The starting design was an antibody Fv against the molybdopterin synthase sulfur carrier subunit, sitting across a strand, a helix and the loops beside them. All structures and binding outcomes here were computed, and none was measured.

Target sequence: MLDVKYFGAVAEKTKVDGETLAISNLSLQELVDELEQKYDLSSLSYSIAVNQKMVQDTNSYMLMSNDVVALLPPFAGG

Starting design: VH: QVQLQQPGAELVKPGASVKMSCKASGYDFTFGEFTWVKQRPGQGLEWIGDINSKYGRANYNEKFKSKATLTVDTSSSTAYMQLRSLTSEDSAVYYCARAGPFVPPGGPLKTYWGQGTSVTVSS VL: DIVLTQSPVSLAVSLGQRATISCRASESVDDDDRSSMYWYQQKPGQAPKLLIYRDSNLASGIPARFSGSGSRTDFTLTIHPVEADDVATYYCQQLYLNPYTFGGGTKLEIK

Residues are numbered sequentially along each chain, not by an antibody scheme. Heavy-chain CDR3 made backbone hydrogen bonds with target Thr20 and Ala22, while heavy-chain Phe31 and Phe102 lay against the patch around target Leu21. Heavy-chain CDR2 met target Asn25 and the acidic helix residues Glu30 and Glu34. The light chain covered target Met1, Asp3, Ser65 and Asn66. Each step was made on the best design so far, called the reference, and compared with it.

## Step 1: Heavy-chain 28, 100 and 103

Heavy-chain Asp28Thr + Gly100Pro + Val103Ile was predicted to stabilize the complex. In CDR3, Ile103 kept valine's backbone hydrogen bond and packing with target Thr20, and its extra carbon extended the packing to target Met1 and Ala22. Heavy-chain Pro100 only grazed Ala22, as glycine had, though it may have stiffened the loop, and position 28 stayed off the target. Hydrogen bonds around target Ser24 and Asn25 also rearranged. No single mutation can be credited, and all three entered the new reference.

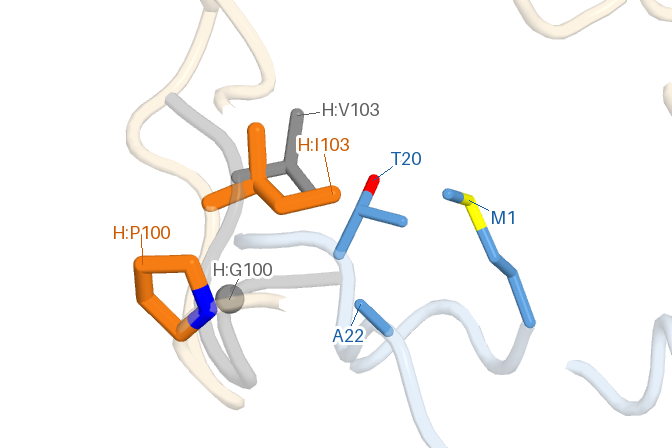
Heavy-chain Val103Ile and Gly100Pro beside target Met1, Thr20 and Ala22, with old side chains gray, new ones orange and target residues blue. Each close-up shows one of several predicted models, with close polar atoms joined by dashes; the discussion ignores those that don't recur across predictions.

## Step 2: Heavy-chain 101 and 102, light-chain 96

With heavy-chain Pro101Met + Phe102Arg and light-chain Tyr96Gln, computed binding went down sharply. Phe102 had rested against target Glu19, Leu21, Leu35 and Lys38. Arginine formed a salt bridge with Glu19, but lost Leu35 and brought its positive charge close to Lys38. Heavy-chain Phe31 also came away from target Leu21 and Leu26. The other mutated positions changed their contacts little, so disruption of this hydrophobic patch is the likeliest cause.

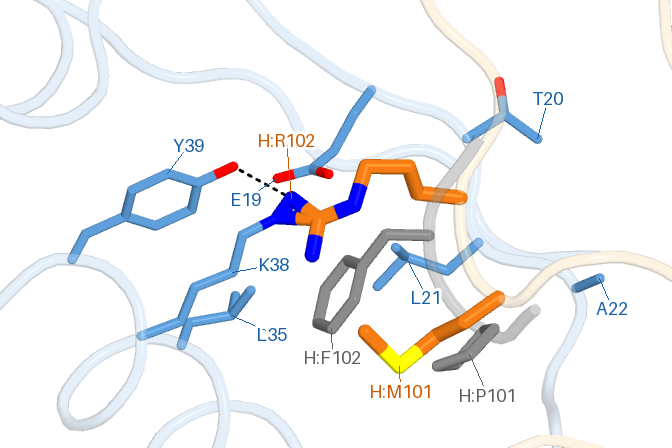
Heavy-chain Phe102Arg and Pro101Met among target residues including Glu19, Leu21, Ala22, Leu35 and Lys38.

## Step 3: Heavy-chain 108

Heavy-chain Pro108Gly left predicted affinity about the same, and the reference stayed. Neither residue had a lasting contact with the target. Glycine allows far more backbone freedom than proline, so rigidity at this point in CDR3 seemed to matter little.

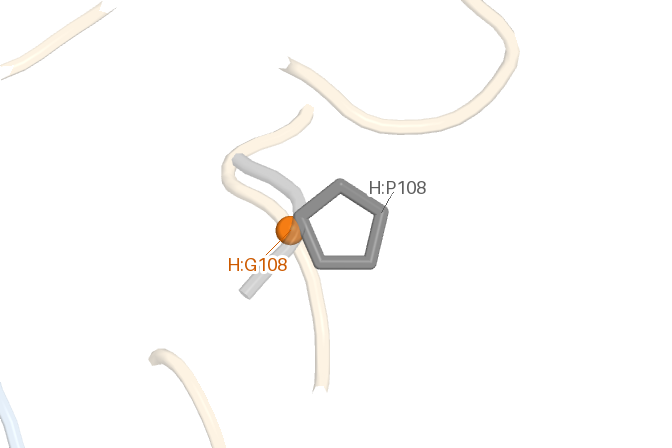
Heavy-chain Pro108Gly, with no target residue near enough to draw.

## Step 4: Heavy-chain 58

Heavy-chain Ala58Leu was computed to be neutral and was not kept. Both residues merely brushed target Asn25, so the larger side chain apparently had nothing to fill. Its CDR2 neighbor Arg57 picked up packing with target Leu26 and Glu30, without evident benefit.

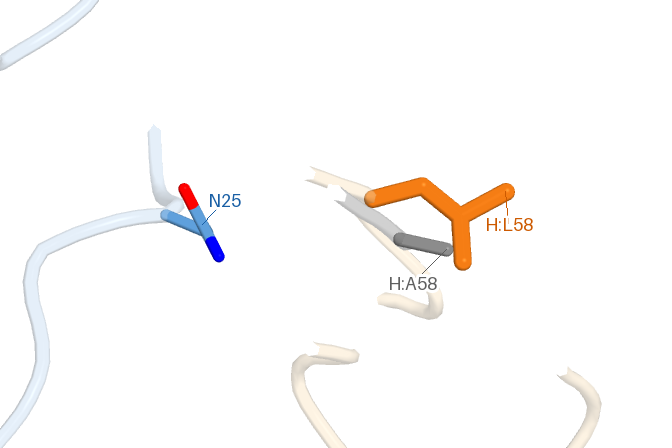
Heavy-chain Ala58Leu next to target Asn25.

## Step 5: Heavy-chain 100

Computed binding held steady with heavy-chain Pro100Glu, so proline remained. Glutamate was just as marginal against target Ala22. Heavy-chain Phe102 lost contact with target Glu19 and Leu35, while the heavy chain gained contacts around target Asn25. Tolerance of such a different residue suggests that the proline ring was not essential.

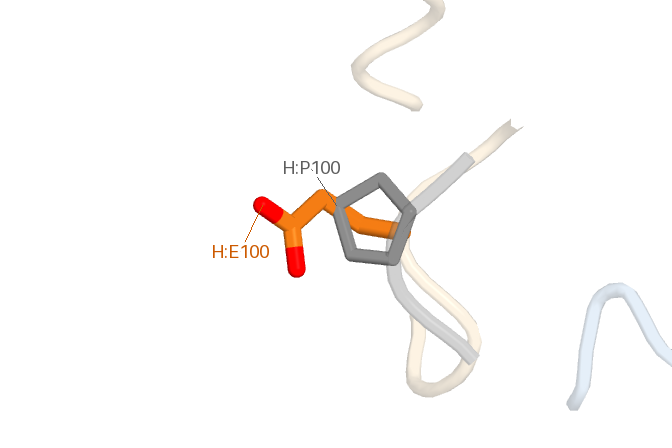
Heavy-chain Pro100Glu, with no target residue within drawing range.

## Step 6: Heavy-chain 101, light-chain 35 and 95

Heavy-chain Pro101Val with light-chain Ser35Glu + Leu95Gln made no real difference to predicted affinity, and none was carried forward. Val101 preserved the backbone hydrogen bond to target Ala22 and added packing on Leu21 and Ile23, but heavy-chain Phe31 lost Leu21, perhaps offsetting the gain. Light-chain Glu35 stayed at the fringe of target Asn66, and Gln95 bonded through its backbone to Asn66 as well as Ser65. Main-chain hydrogen bonds often survive a change of side chain.

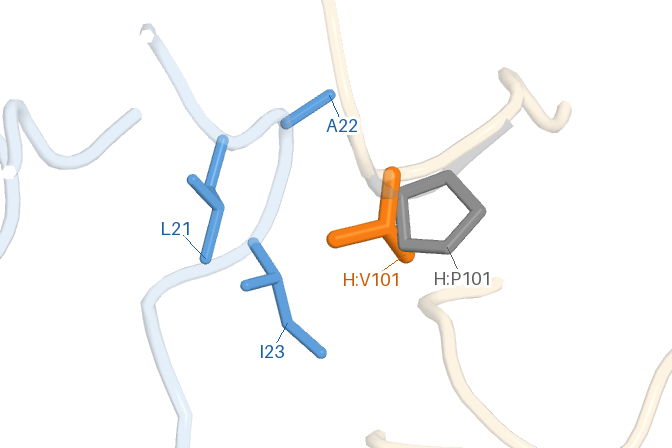
Heavy-chain Pro101Val alongside target Leu21, Ala22 and Ile23.

## Step 7: Light-chain 96

Light-chain Tyr96Ser was predicted neither to stabilize nor to destabilize the complex, and the reference stood. This CDR3 tyrosine had only skimmed target Ser65 and Asn66, so removing its ring probably cost little. Serine still skimmed Asn66, to which light-chain Arg54 gained a hydrogen bond.

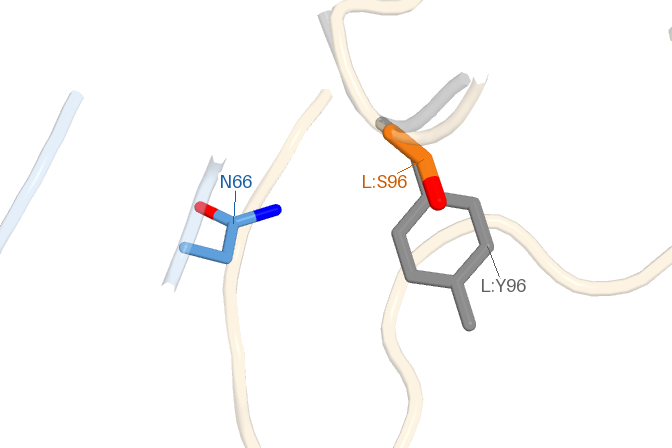
Light-chain Tyr96Ser near target Asn66.

## Step 8: Heavy-chain 57 and 101, light-chain 38

Heavy-chain Arg57Ile + Pro101Lys with light-chain Tyr38Trp was computed to be strongly unfavorable. The variant could not be placed reliably on the target, leaving only the old contacts as clues. Arg57 had lain against target Asn25 and Met62 and formed a salt bridge with Glu30, which isoleucine cannot make. Lys101 would put a charge near hydrophobic target Leu21 and Ile23, and Trp38 might crowd target Met1, where tyrosine had packed. Any of these could have contributed.

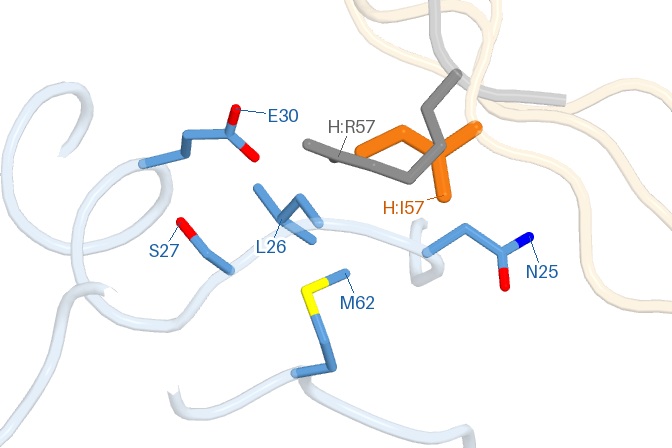
Heavy-chain Arg57Ile with target Asn25, Leu26, Ser27, Glu30 and Met62.

## Step 9: Heavy-chain 59, 105 and 109

Predicted affinity was lower for heavy-chain Asn59Ser + Pro105Glu + Leu109Glu. Ser59 gained a hydrogen bond to target Asn25, and neighboring bonds shifted. Glu109 still touched target Met1, but a carboxylate is a poorer partner for methionine than leucine is. Glu105 sat loosely by target Asp17 and Gly18, whereas proline had been near Val16 and Gly18. Adding acids beside a hydrophobic residue and an aspartate plausibly outweighed the new bond.

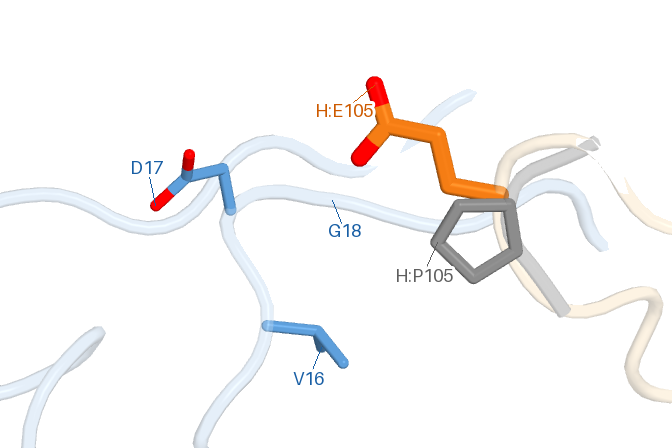
Heavy-chain Pro105Glu by target Val16, Asp17 and Gly18.

## Step 10: Heavy-chain 51

Heavy-chain Ile51Pro was predicted to destabilize the complex severely. Isoleucine had hardly reached target Asn25, and proline made no lasting contact. The larger losses were elsewhere, as heavy-chain Phe31, Lys54 and Arg57 stopped packing against target Leu21, Glu34 and Asn25, respectively. Proline removes a backbone NH and restricts the main chain, so it probably distorted the base of CDR2 and displaced the residues it supported.

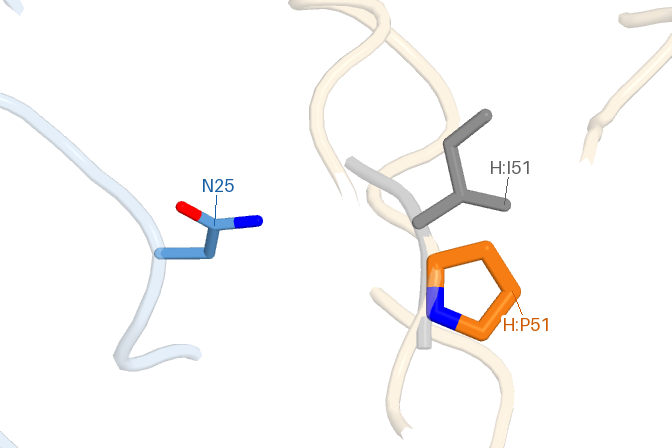
Heavy-chain Ile51Pro with target Asn25.

## Step 11: Heavy-chain 103 and 109, light-chain 35

Computed binding went down with heavy-chain Ile103Glu + Leu109Met and light-chain Ser35Ile. Glu103 lost all of isoleucine's packing on target Met1, Thr20 and Ala22, and even the backbone hydrogen bond to Thr20. Heavy-chain Met109 retained the Met1 contact, and light-chain Ile35 gave up only a faint touch on target Asn66. The charge at heavy-chain 103 is therefore the main suspect, since burying a carboxylate against nonpolar groups is costly.

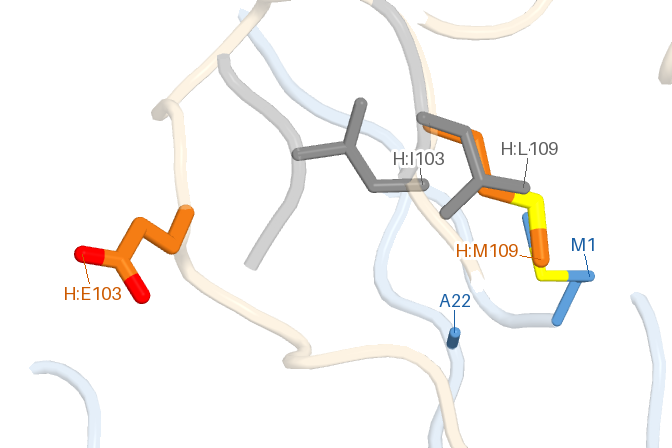
Heavy-chain Ile103Glu and Leu109Met with target Met1 and Ala22, the old binder overlaid on the new pose.

## Step 12: Heavy-chain 52 and 102, light-chain 34

Heavy-chain Asn52Arg + Phe102Asn with light-chain Arg34Leu gave much lower predicted affinity. No trustworthy binding mode emerged, so the new contacts are unknown. Asparagine is probably too small and polar to replace Phe102 against target Leu21 and Leu35. The other mutations also put hydrogen bonds at risk, from heavy-chain Asn52 to the backbone of target Asn25 and from light-chain Arg34 to target Asn51 and Asn66.

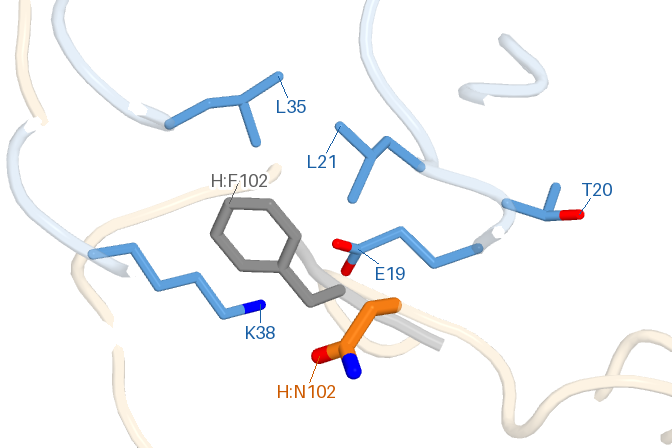
Heavy-chain Phe102Asn with target Glu19, Thr20, Leu21, Leu35 and Lys38.

## Step 13: Light-chain 99

Light-chain Pro99Ile was computed to be favorable and joined the reference. Neither residue held a contact with the target, so the effect was presumably indirect, perhaps through a change in the shape of light-chain CDR3. Light-chain Tyr53 gained packing on target Met1, and Arg54 and the backbone of Arg34 gained hydrogen bonds to target Asn66. Other contacts with target Ser24, Ser65 and Asn66 were lost, so the contacts alone do not settle the reason.

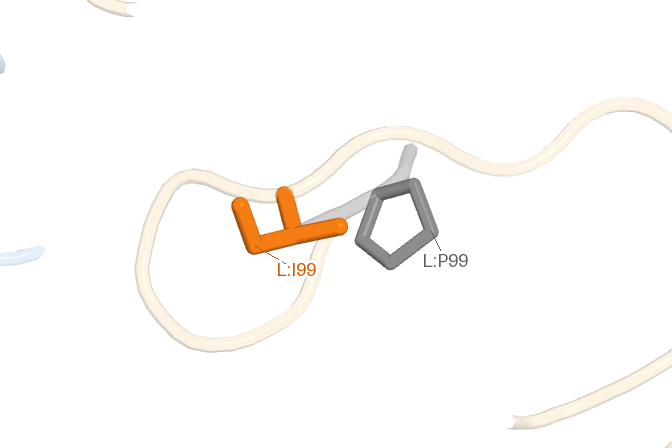
Light-chain Pro99Ile, with no target residue close enough to appear.

## Step 14: Heavy-chain 33 and 105, light-chain 54

Heavy-chain Glu33Phe + Pro105Gly with light-chain Arg54Gly was predicted to destabilize the complex. Phe33 kept glutamate's contact with target Ile23 and added Ala22, but Gly105 lost proline's packing on target Val16. Removing the light-chain arginine erased its salt bridge to target Asp3, its hydrogen bond to Asn66 and its packing on Met1. Those losses likely exceeded anything the new ring supplied.

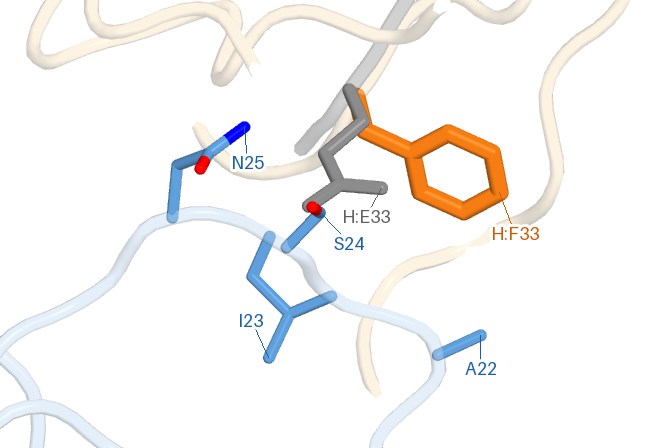
Heavy-chain Glu33Phe facing target Ala22, Ile23, Ser24 and Asn25.

## Step 15: Heavy-chain 32 and 103, light-chain 38

Predicted affinity was essentially unchanged by heavy-chain Gly32Ala + Ile103Val with light-chain Tyr38Phe, so the reference was retained. Val103 kept its hold on target Thr20 but no longer reached Met1 or Ala22. Light-chain Phe38 settled against Met1, which tyrosine only grazed in the reference, and heavy-chain Ala32 remained peripheral to target Ile23. Either the changes compensated for each other or isoleucine's extra reach was worth little.

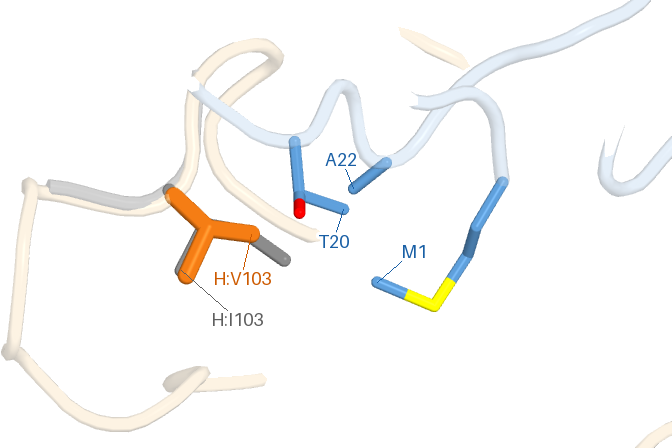
Heavy-chain Ile103Val beside target Met1, Thr20 and Ala22.

## Step 16: Heavy-chain 30

Heavy-chain Thr30Asp left computed binding roughly level and was not adopted. This CDR1 position made no persistent target contact with either residue, which probably explains why a charge was tolerated. Elsewhere, gains around target Ser24, Asn25 and Leu26 came with losses at Asn25 and Val16.

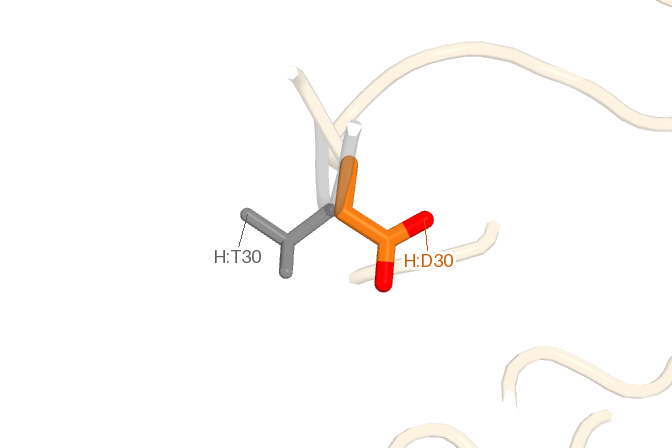
Heavy-chain Thr30Asp, with no target residue near enough to show.

## Step 17: Heavy-chain 32 and 33, light-chain 36

Heavy-chain Gly32Tyr + Glu33Ser with light-chain Ser36Tyr was computed to be highly unfavorable. The modelled complex was too uncertain to read new contacts from. In the reference, heavy-chain Gly32 and light-chain Ser36 just reached target Ile23 and Asn66, respectively, and there may have been no room for tyrosines. Shortening heavy-chain Glu33 may also have removed its packing on Ile23.

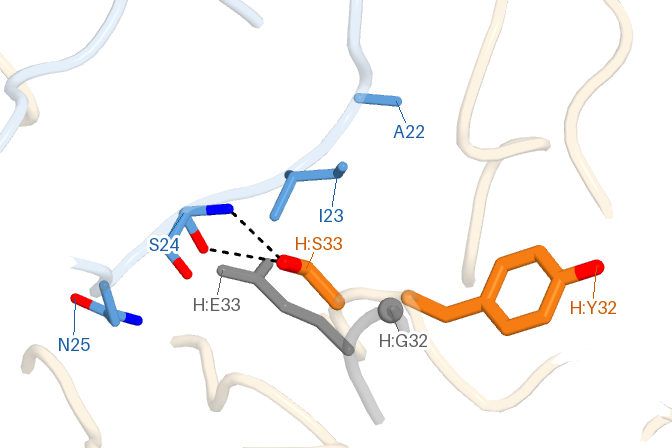
Heavy-chain Glu33Ser and Gly32Tyr with target Ala22, Ile23, Ser24 and Asn25.

## Step 18: Heavy-chain 103

Heavy-chain Ile103Leu had about the same predicted affinity as the reference, so isoleucine stayed. Leucine reproduced the packing on target Met1, Thr20 and Ala22 and the backbone hydrogen bond to Thr20, although heavy-chain Pro105 slipped off target Val16. Hydrophobic character appeared to matter more here than the position of the branch.

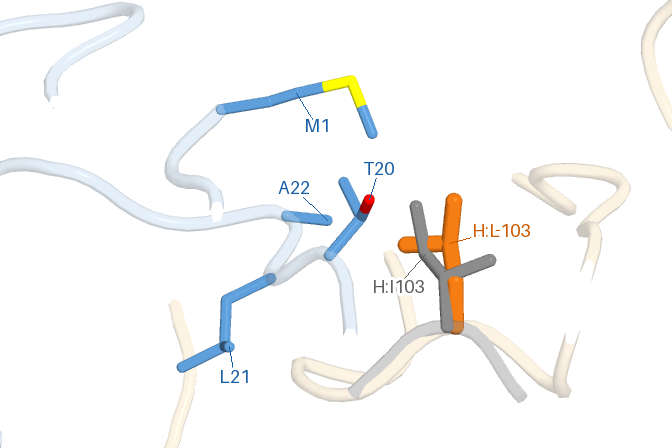
Heavy-chain Ile103Leu against target Met1, Thr20, Leu21 and Ala22.

## The resulting design

The best design combined heavy-chain Asp28Thr + Gly100Pro + Val103Ile from step 1 with light-chain Pro99Ile from step 13. Its predicted affinity was much higher than that of the starting design, and its interface was modelled with confidence.

Final design: VH: QVQLQQPGAELVKPGASVKMSCKASGYTFTFGEFTWVKQRPGQGLEWIGDINSKYGRANYNEKFKSKATLTVDTSSSTAYMQLRSLTSEDSAVYYCARAPPFIPPGGPLKTYWGQGTSVTVSS VL: DIVLTQSPVSLAVSLGQRATISCRASESVDDDDRSSMYWYQQKPGQAPKLLIYRDSNLASGIPARFSGSGSRTDFTLTIHPVEADDVATYYCQQLYLNIYTFGGGTKLEIK

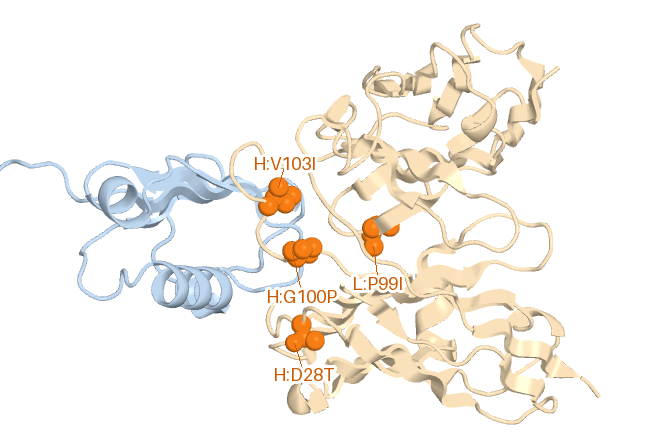
The whole final complex, with the target pale blue, the binder pale orange and side chains that differ from the start as orange spheres.

## What this target wants from a binder

The predictions favor a heavy-chain CDR3 that pairs its backbone with target Thr20 and Ala22 and covers the adjoining surface with nonpolar side chains. On the heavy chain, that means phenylalanine at 102 for target Leu21 and Leu35, an aliphatic residue such as isoleucine or leucine at 103, proline or valine at 101, and probably a hydrophobic residue at 109 for target Met1. Heavy-chain Phe31 completed the patch, though it was never varied.

Around this core, they favor matching the target's acids with bases: heavy-chain Arg57 for Glu30, heavy-chain Lys54 for Glu34 and light-chain Arg54 for Asp3. Heavy-chain Asp50 and Asn52 supplied hydrogen bonds to target Asn25, and the light-chain loops did so, largely through their backbones, to target Ser65 and Asn66. These roles rest on the modelled contacts and on combined mutations, whereas the preference for isoleucine over proline at light-chain 99 was seen in isolation.

The clearest thing to avoid is proline at heavy-chain 51. The combined mutations also argue against charged or polar residues at heavy-chain 102, 103 and 109, against removing the salt-bridging arginines, and against bulky rings at heavy-chain 32 or light-chain 36. The single mutations tried at heavy-chain 30, 58, 100 and 108 and light-chain 96 were tolerated but offered no predicted gain.